# Mutating a nanobody against a RelE/StbE family toxin

The target is a RelE/StbE family addiction module toxin from Coriobacteriales.

Target sequence: MFEIKVEAQFKVDYKRTMRMHPQLKSEFKAAVAELVAHGSLPAEYGAHELSNPGGNYNGHIDFHLSDGLVDVVVLYLPHKTNPMIRLVRMGTHQELFQGPLG

Starting nanobody, numbered sequentially along the chain: QVQLVESGGGLVQPGGSLRLSCAASGFSSAGLTIETMGWFRQAPGQGLEAVAAILILVELTYYADSVKGRFTISRDNSKNTLYLQMNSLRAEDTAVYYCAASTRSTLSLGLNYDYWGQGTLVTVSS

Co-folded model of the target and the binder:
């Protein structure tokens, strides 16, 4: 059983993203339910660890909503030792990786 | 004064339904933003156990396995009121039910909530 901590920037990202794509809410909630139960996602979510030494999101895990049909990525970070997952960012590849925010 | 007040408890037969309410007041005037709310219960002679929790802004909910499919947590944002709809009630659901709130953005089943109500008694008996 995993705790979910939502970062301040994620709250801003969530409001923006779900205003644009409200149809993704149910899929997002289902994904978080898997994280709460297992600390990881089933393979169909395509989750993978970002490996970018020195980058802002090195070691974070990303996954796509809607199998990538809509450009919405969720970034999360498991805690090293505690059963806790931080929801860090949500948005398009441009918003998360090419914008001024890290 | 910040305050959580539960209501809606009572006596009900097995298989019946109840809806609990939790009215939150004084938080905005105290400069506090509730981020997480939950329902907890304590059966006679037992410790507190988590029933359901909600992280309000992102609308994430969590349920104890014993109540999944029977209980629904919800919130009326315009009235600052938390609800627990309890269906298909069983004798083992008999307990004092407490509302709790936190200003942290963490969905948790732990007892680390900052504010607690006084409780409302639910009795499920023939």
């Amino acid at each position: 059983m995993f705790e979910i901590k939502v970062e301040a920037q994620f709250k801003v990202d969530y409001k923006r993203t779900m205003r644009m794509h409200p149809q993704l809410k149910s899929e997002f909630k289902a994904a978080v339910a898997e994280l709460v139960a297992h600390g990881s996602l089933p393979a169909e979510y395509g989750a993978h660890e970002l490996s970018n030494p020195g980058g802002n999101y090195n070691g974070h895990i990303d996954f796509h909503l809607s199998d990538g049909l809509v450009d919405v990525v969720v970034l999360y970070l498991p805690h090293k030792t505690n059963p806790m997952i931080r929801l860090v960012r949500m948005g398009t590849h441009q918003e998360l990786f090419q914008g001024p925010l890290g | 004064q910040v305050q959580l007040v539960e209501s809606g408890g009572g006596l009900v037969q097995p298989g019946g339904s109840l809806r609990l309410s939790c009215a939150a007041s004084g938080f905005s005037s105290a400069g506090l933003t509730i981020e997480t709310m939950g329902w907890f219960r304590q059966a006679p002679g037992q410790g507190l156990e988590a029933v359901a929790a909600i992280l309000i802004l992102v609308e994430l909910t969590y349920y104890a396995d014993s109540v999944k499919g029977r209980f629904t947590i919800s919130r009326d944002n315009s009235k600052n009121t938390l609800y627990l709809q309890m269906n298909s009630l069983r004798a083992e659901d008999t307990a004092v039910y407490y509302c709790a709130a936190s200003t942290r953005s963490t969905l948790s089943l732990g007892l680390n909530y900052d504010y607690w109500g006084q409780g409302t008694l639910v009795t499920v008996s023939s």

All structures and binding changes here are computed predictions, not laboratory measurements.

## Serine 105 to isoleucine, leucine 107 to isoleucine

Is this variant expected to bind more or less avidly than the starting nanobody?

Prediction: About equally. In CDR3, Ser105 hydrogen-bonds to target Lys11 and the Val6 backbone, whereas Ile105 rests against target Lys5. Ile107 keeps leucine's backbone bond to target Ile4 and adds packing on Val6. New packing may offset lost bonds. The starting nanobody remains the working design.

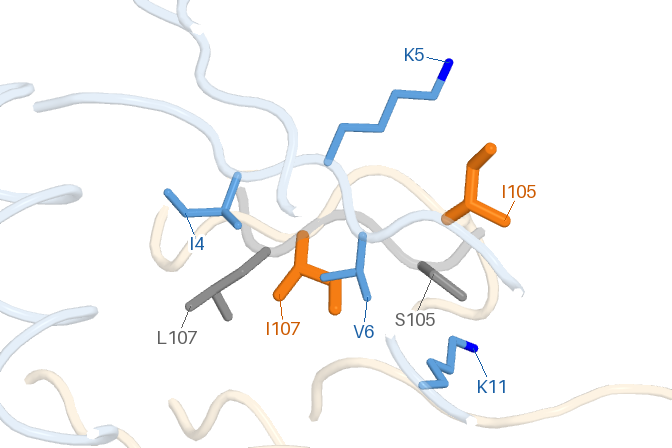
Isoleucines 105 and 107 (orange) replace serine and leucine (gray) near target Ile4, Lys5, Val6 and Lys11 (blue). Each close-up shows one of several predicted models, with close polar atoms joined by dashes; the text follows the consensus of the predictions, so the two can differ.

## Leucine 60 to glutamate, serine 108 to asparagine

Do these mutations leave predicted binding intact?

Prediction: No, they impair it. Leu60 in CDR2 lies against target Phe28 and Val32, and Ser108 in CDR3 against target Glu3. The variant cannot be placed reliably. Burying a charge on that hydrophobic helix face is a plausible cost, though neither mutation is tested alone.

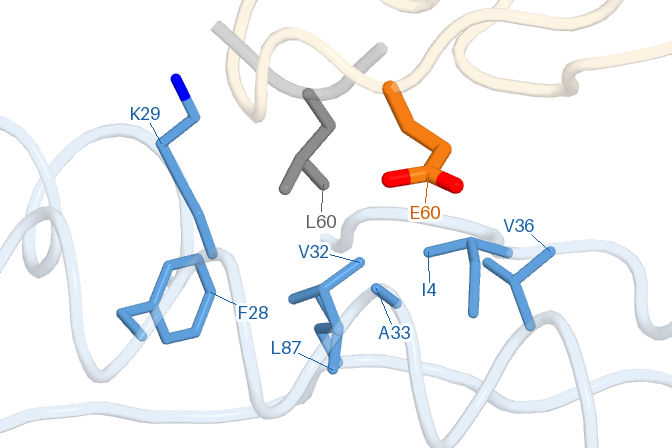
Leucine 60 to glutamate, with target Phe28 and Val32.

## Glutamate 35 to tyrosine, serine 108 to histidine

Does this pair leave modelled binding better or worse?

Prediction: Neither. Glu35 in CDR1 forms a salt bridge with target Lys11, which tyrosine only grazes. His108 loses serine's contact with target Glu3, and CDR2 packing shifts. Neither original contact appears indispensable, but the pair is not kept.

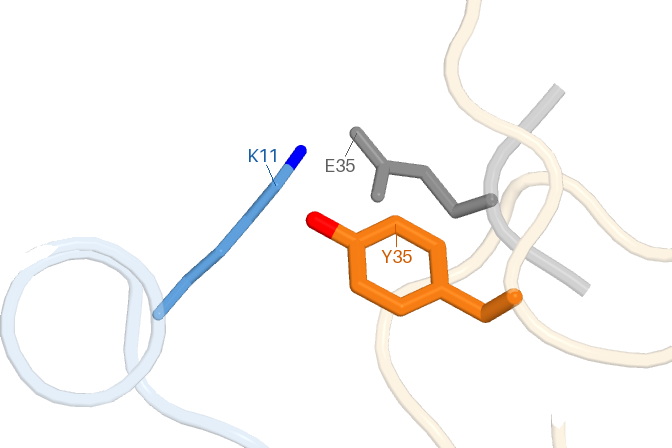
Glutamate 35 to tyrosine, with target Lys11.

## Valine 58 to isoleucine, leucine 60 to arginine

Would these mutations help or hurt the predicted interaction?

Prediction: Hurt. Val58 in CDR2 nestles among target Val6, Phe10 and Tyr14, while Leu60 covers target Phe28 and Val32. No dependable complex emerges. Isoleucine preserves the hydrophobic character, making the charged arginine the likelier cause.

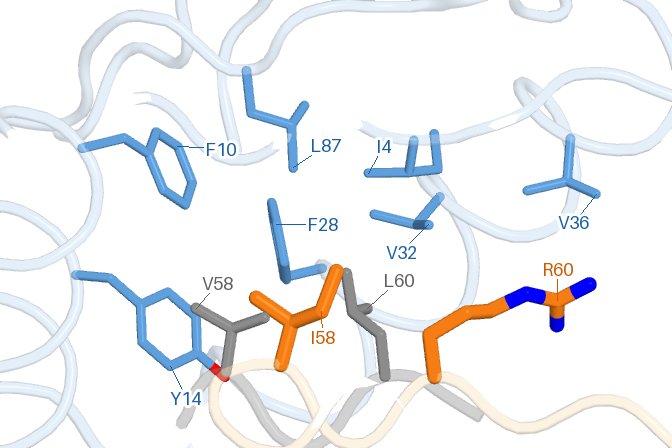
Valine 58 to isoleucine and leucine 60 to arginine, with target Tyr14, Phe28 and Val32.

## Glutamate 35 to threonine, tyrosine 62 to valine

Before this variant goes on the order sheet, is binding expected to suffer?

Prediction: Yes, it suffers. Threonine cannot form the salt bridge to target Lys11, and valine lacks the ring that Tyr62, in CDR2, lays against target Met1 and Val36. Either loss could matter, but the new arrangement is uncertain.

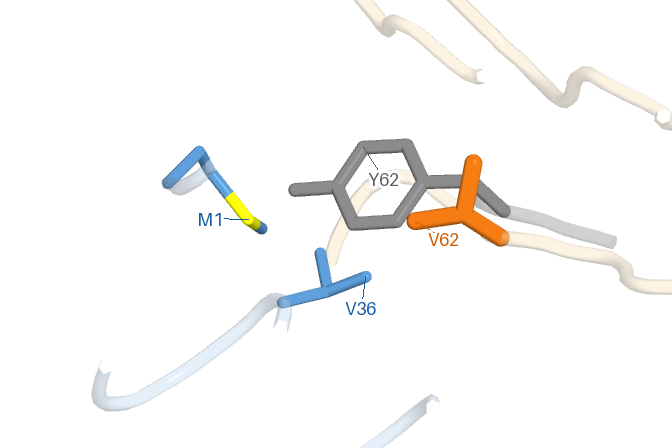
Tyrosine 62 to valine, with target Met1 and Val36.

## Valine 58 to threonine, leucine 60 to phenylalanine

Is this variant predicted to bind more or less avidly than the working design?

Prediction: Less avidly. Its contacts cannot be assigned with confidence. Threonine would bring a hydroxyl into valine's nonpolar site by target Phe10 and Tyr14, while phenylalanine may crowd target Phe28 and Val32, where leucine fits.

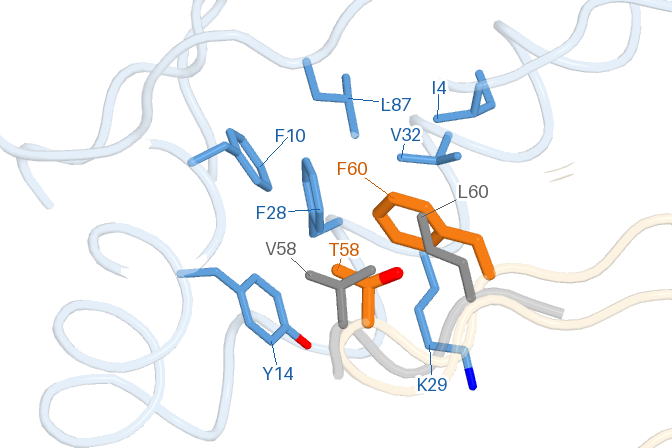
Valine 58 to threonine and leucine 60 to phenylalanine, with target Phe10, Tyr14 and Phe28.

## Glutamate 35 to tryptophan, serine 105 to tryptophan

Does modelled binding survive these mutations intact?

Prediction: No, it weakens. Glu35 and Ser105 both make polar contacts with target Lys11, and Ser105 also pairs with the target backbone at Val6. The variant has no clear docking position, perhaps because large rings obstruct this close approach.

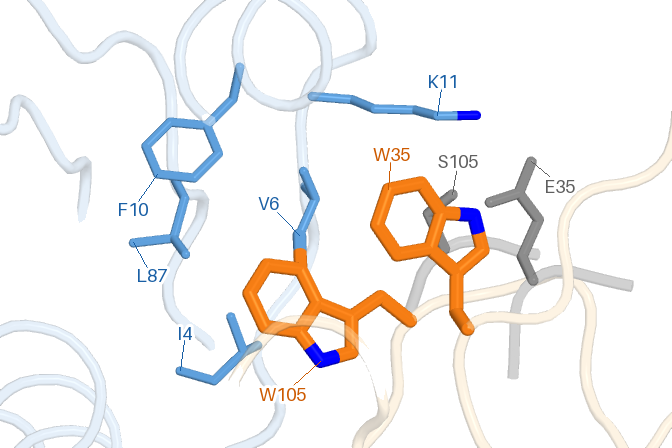
Glutamate 35 and serine 105 to tryptophan, with target Val6 and Lys11.

## Glutamate 35 to lysine, leucine 107 to lysine

Is computed binding better or worse with this pair?

Prediction: Worse. Lys35 would face target Lys11 with a like charge, possibly turning attraction into repulsion. Lys107 would add another positive charge near target Lys5, where leucine's backbone bonds to Ile4. No trustworthy structure confirms either explanation.

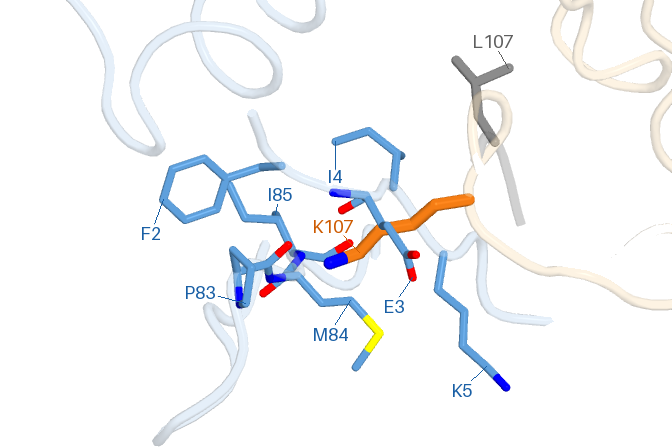
Leucine 107 to lysine, overlaid on the working design's pose, with target Ile4 and Lys5.

## Leucine 55 to lysine, leucine 57 to glutamate

Would this pair help or hurt the modelled interaction?

Prediction: Hurt. In CDR2, Leu55 touches target Val6, and Leu57 lies along target Lys11 and Lys15. Glutamate might seem suited to those lysines, but their hydrocarbon stems also welcome nonpolar partners. Lost hydrophobic packing may be responsible, although the variant's placement is unresolved.

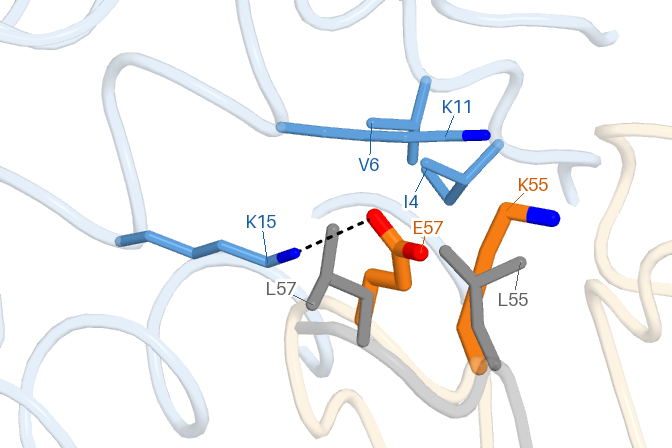
Leucine 55 to lysine and leucine 57 to glutamate, with target Val6, Lys11 and Lys15.

## Leucine 60 to glycine, tyrosine 62 to tryptophan

Should anyone ordering this variant expect weaker binding?

Prediction: No, it is essentially neutral. Gly60 gives up target Phe28 and only brushes Val32, while Trp62 retains tyrosine's contacts with target Met1 and Val36. Binder Val58 now reaches Phe28, so repacking may cover for the missing leucine. The working design stays unchanged.

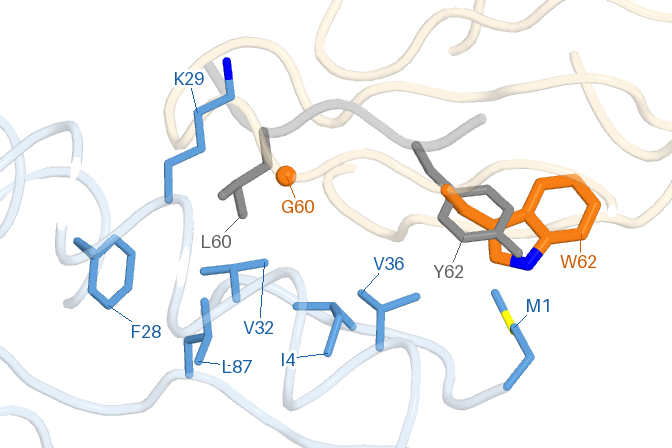
Leucine 60 to glycine and tyrosine 62 to tryptophan, with target Met1, Val32 and Val36.

## Valine 58 to isoleucine, serine 105 to alanine

Should we expect this variant to bind more or less avidly?

Prediction: More avidly. Ile58 packs against target Tyr14 and Phe28, giving up valine's contacts with Val6 and Phe10 and its backbone bond to Tyr14. Ala105 keeps the backbone bond to target Val6 but loses serine's bond to Lys11. Binder Leu57 gains target Tyr14, and Leu60 trades target Phe28 for Ile4 and Val36.

Isoleucine's extra carbon may fill the hydrophobic patch better, though alanine could also contribute. Both mutations enter the working design.

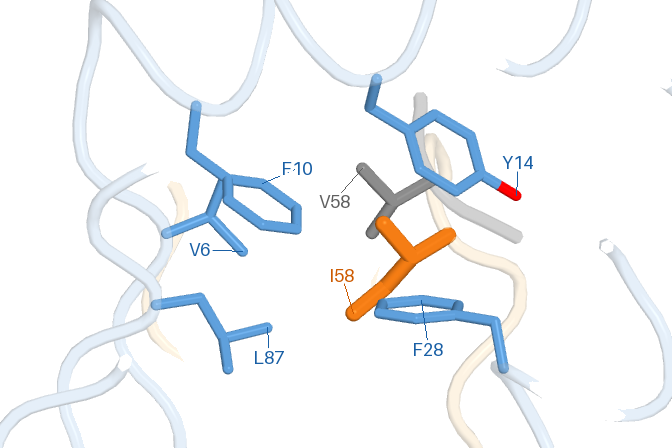
Valine 58 to isoleucine, with target Val6, Phe10, Tyr14 and Phe28.

## Glutamate 59 to tyrosine, leucine 60 to valine

Does this pair leave predicted binding intact?

Prediction: No, it impairs it. Glu59 in CDR2 forms salt bridges with target Lys25 and Lys29, whereas tyrosine merely leans on Lys29. The shorter Val60 keeps target Val32 but loses Ile4 and Val36. Both charge pairing and packing shrink, and either could explain the decline.

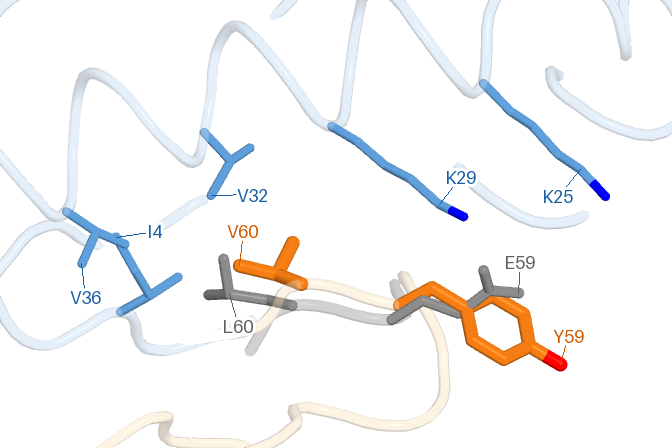
Glutamate 59 to tyrosine and leucine 60 to valine, with target Lys25, Lys29 and Val32.

## Glutamate 35 to tryptophan, isoleucine 58 to tryptophan

Do these mutations make modelled binding better or worse?

Prediction: Far worse. No convincing bound arrangement appears. Trp35 removes the charge that pairs with target Lys11, but tyrosine is tolerated there in an earlier variant. Suspicion therefore falls more on Trp58, which may overfill isoleucine's space between target Tyr14 and Phe28.

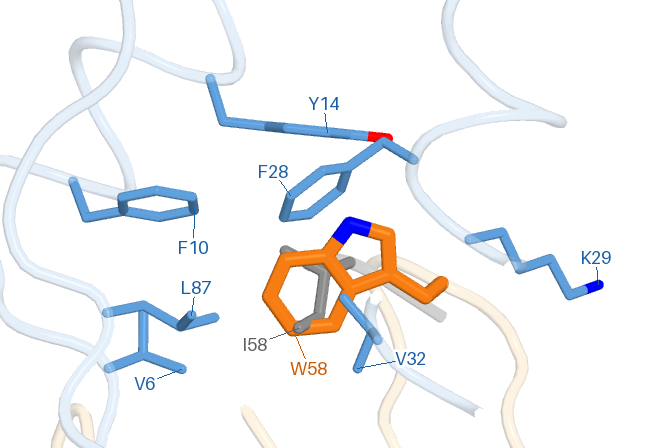
Isoleucine 58 to tryptophan, with target Tyr14 and Phe28.

## Isoleucine 58 to lysine, alanine 105 to leucine

Would these mutations help or hurt computed binding?

Prediction: Hurt, badly. Lysine would put a charge where isoleucine meets target Tyr14 and Phe28, and leucine adds bulk at alanine's backbone bond to target Val6. The geometry is uncertain, but the earlier tolerance of Ile105 points toward the buried charge.

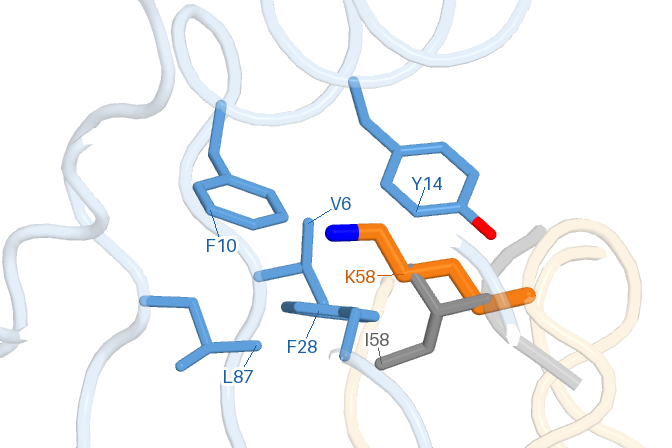
Isoleucine 58 to lysine, overlaid on the working design's pose, with target Tyr14 and Phe28.

## Isoleucine 58 to aspartate, leucine 107 to aspartate

Before ordering this pair, should we expect it to harm binding?

Prediction: Yes, severely. Asp58 would probably shed water at a high cost to occupy isoleucine's site by target Tyr14 and Phe28. Asp107 could in principle keep leucine's backbone bond to target Ile4, but the modelled complex is too doubtful to tell.

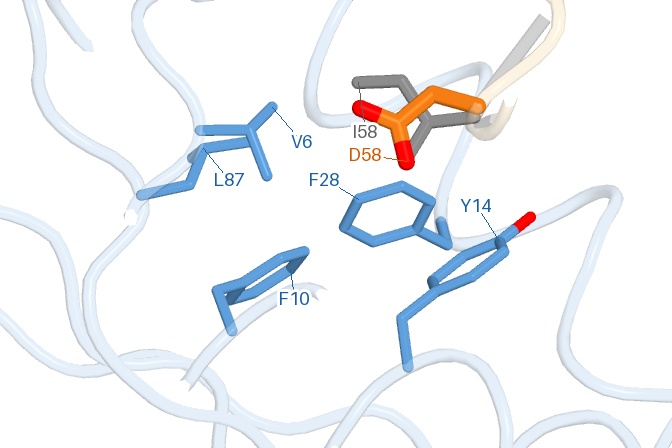
Isoleucine 58 to aspartate, overlaid on the working design's pose, with target Tyr14 and Phe28.

## Glutamate 35 to aspartate, serine 108 to aspartate

Is this variant predicted to bind more or less avidly than the working design?

Prediction: About equally. Asp35 preserves the salt bridge to target Lys11 despite its shorter reach. Asp108 loses serine's hydrogen bond to target Glu3 and finds no lasting partner, while Ala105 gains packing on target Val6. Neither mutation is carried forward.

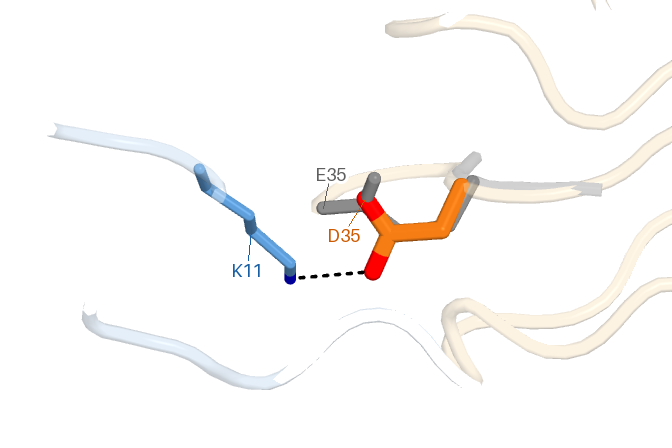
Glutamate 35 to aspartate, with target Lys11.

## Alanine 105 to asparagine, leucine 107 to asparagine

Do these mutations leave modelled binding intact?

Prediction: Yes, and they improve it greatly. The backbone bonds to target Val6 and Ile4 give way to contacts with Lys5 on the same strand: Asn105 packs against it and Asn107 hydrogen-bonds to it. Binder Tyr62 gains a bond to the target's Phe2 backbone and packing on Glu3, while Leu55 shifts from target Val6 to Ile4.

Compact, neutral amides may suit this strand's polar side chains, though neither mutation can be credited alone. Both join the working design.

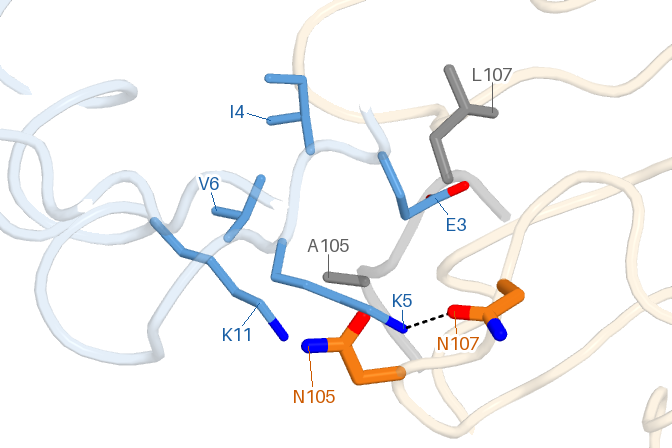
Alanine 105 and leucine 107 to asparagine, with target Ile4, Lys5 and Val6.

## Glutamate 59 to methionine, asparagine 105 to tryptophan

Does this pair leave predicted binding better or worse?

Prediction: Far worse. Methionine cannot replace glutamate's salt bridges to target Lys25 and Lys29, and tryptophan may be too bulky for asparagine's place against target Lys5. Without a credible structure, both explanations remain inferences.

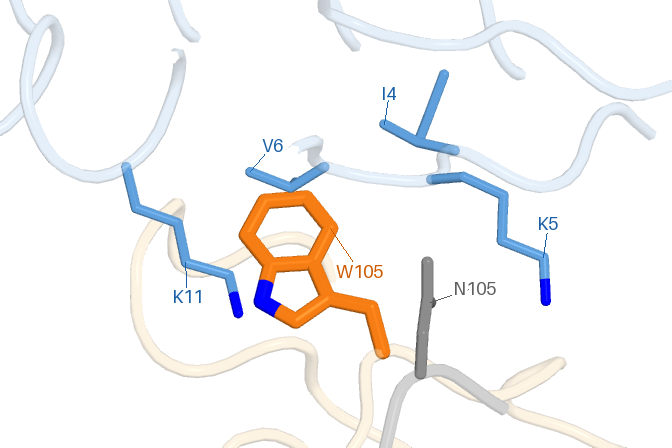
Asparagine 105 to tryptophan, overlaid on the working design's pose, with target Lys5 and Val6.

## What this target wants from a binder

The best design overall carries valine 58 to isoleucine, serine 105 to asparagine and leucine 107 to asparagine. Its interface is confidently modelled, and it is predicted to bind far better than the starting nanobody.

Final sequence: QVQLVESGGGLVQPGGSLRLSCAASGFSSAGLTIETMGWFRQAPGQGLEAVAAILILIELTYYADSVKGRFTISRDNSKNTLYLQMNSLRAEDTAVYYCAASTRNTNSLGLNYDYWGQGTLVTVSS

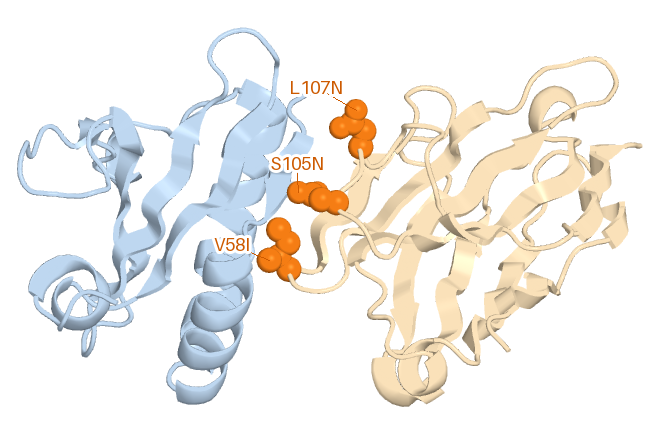
The final complex, with the target pale blue, the binder pale orange and the mutated side chains as orange spheres.

The predictions favor a hydrophobic core of medium-sized CDR2 side chains: Leu55 on target Ile4, Leu57 on target Lys11, Tyr14 and Lys15, Ile58 on target Tyr14 and Phe28, and Leu60 on target Ile4, Val32 and Val36. An aromatic residue at binder position 62 covers target Met1 and Val36, with tyrosine also bonding to the target backbone.

Around that core, they favor Glu59 for target Lys25 and Lys29, and the CDR3 asparagines 105 and 107 for target Lys5. Either acidic residue at binder position 35 pairs with target Lys11, although this contact appears replaceable, as does that of Ser108 with target Glu3.

Because the mutations come in pairs, individual cautions are tentative. In the binder, the predictions argue against charges at 55, 57, 58, 60 and 107, polar or oversized residues at 58, tryptophan at 105, and losing the acid at 59.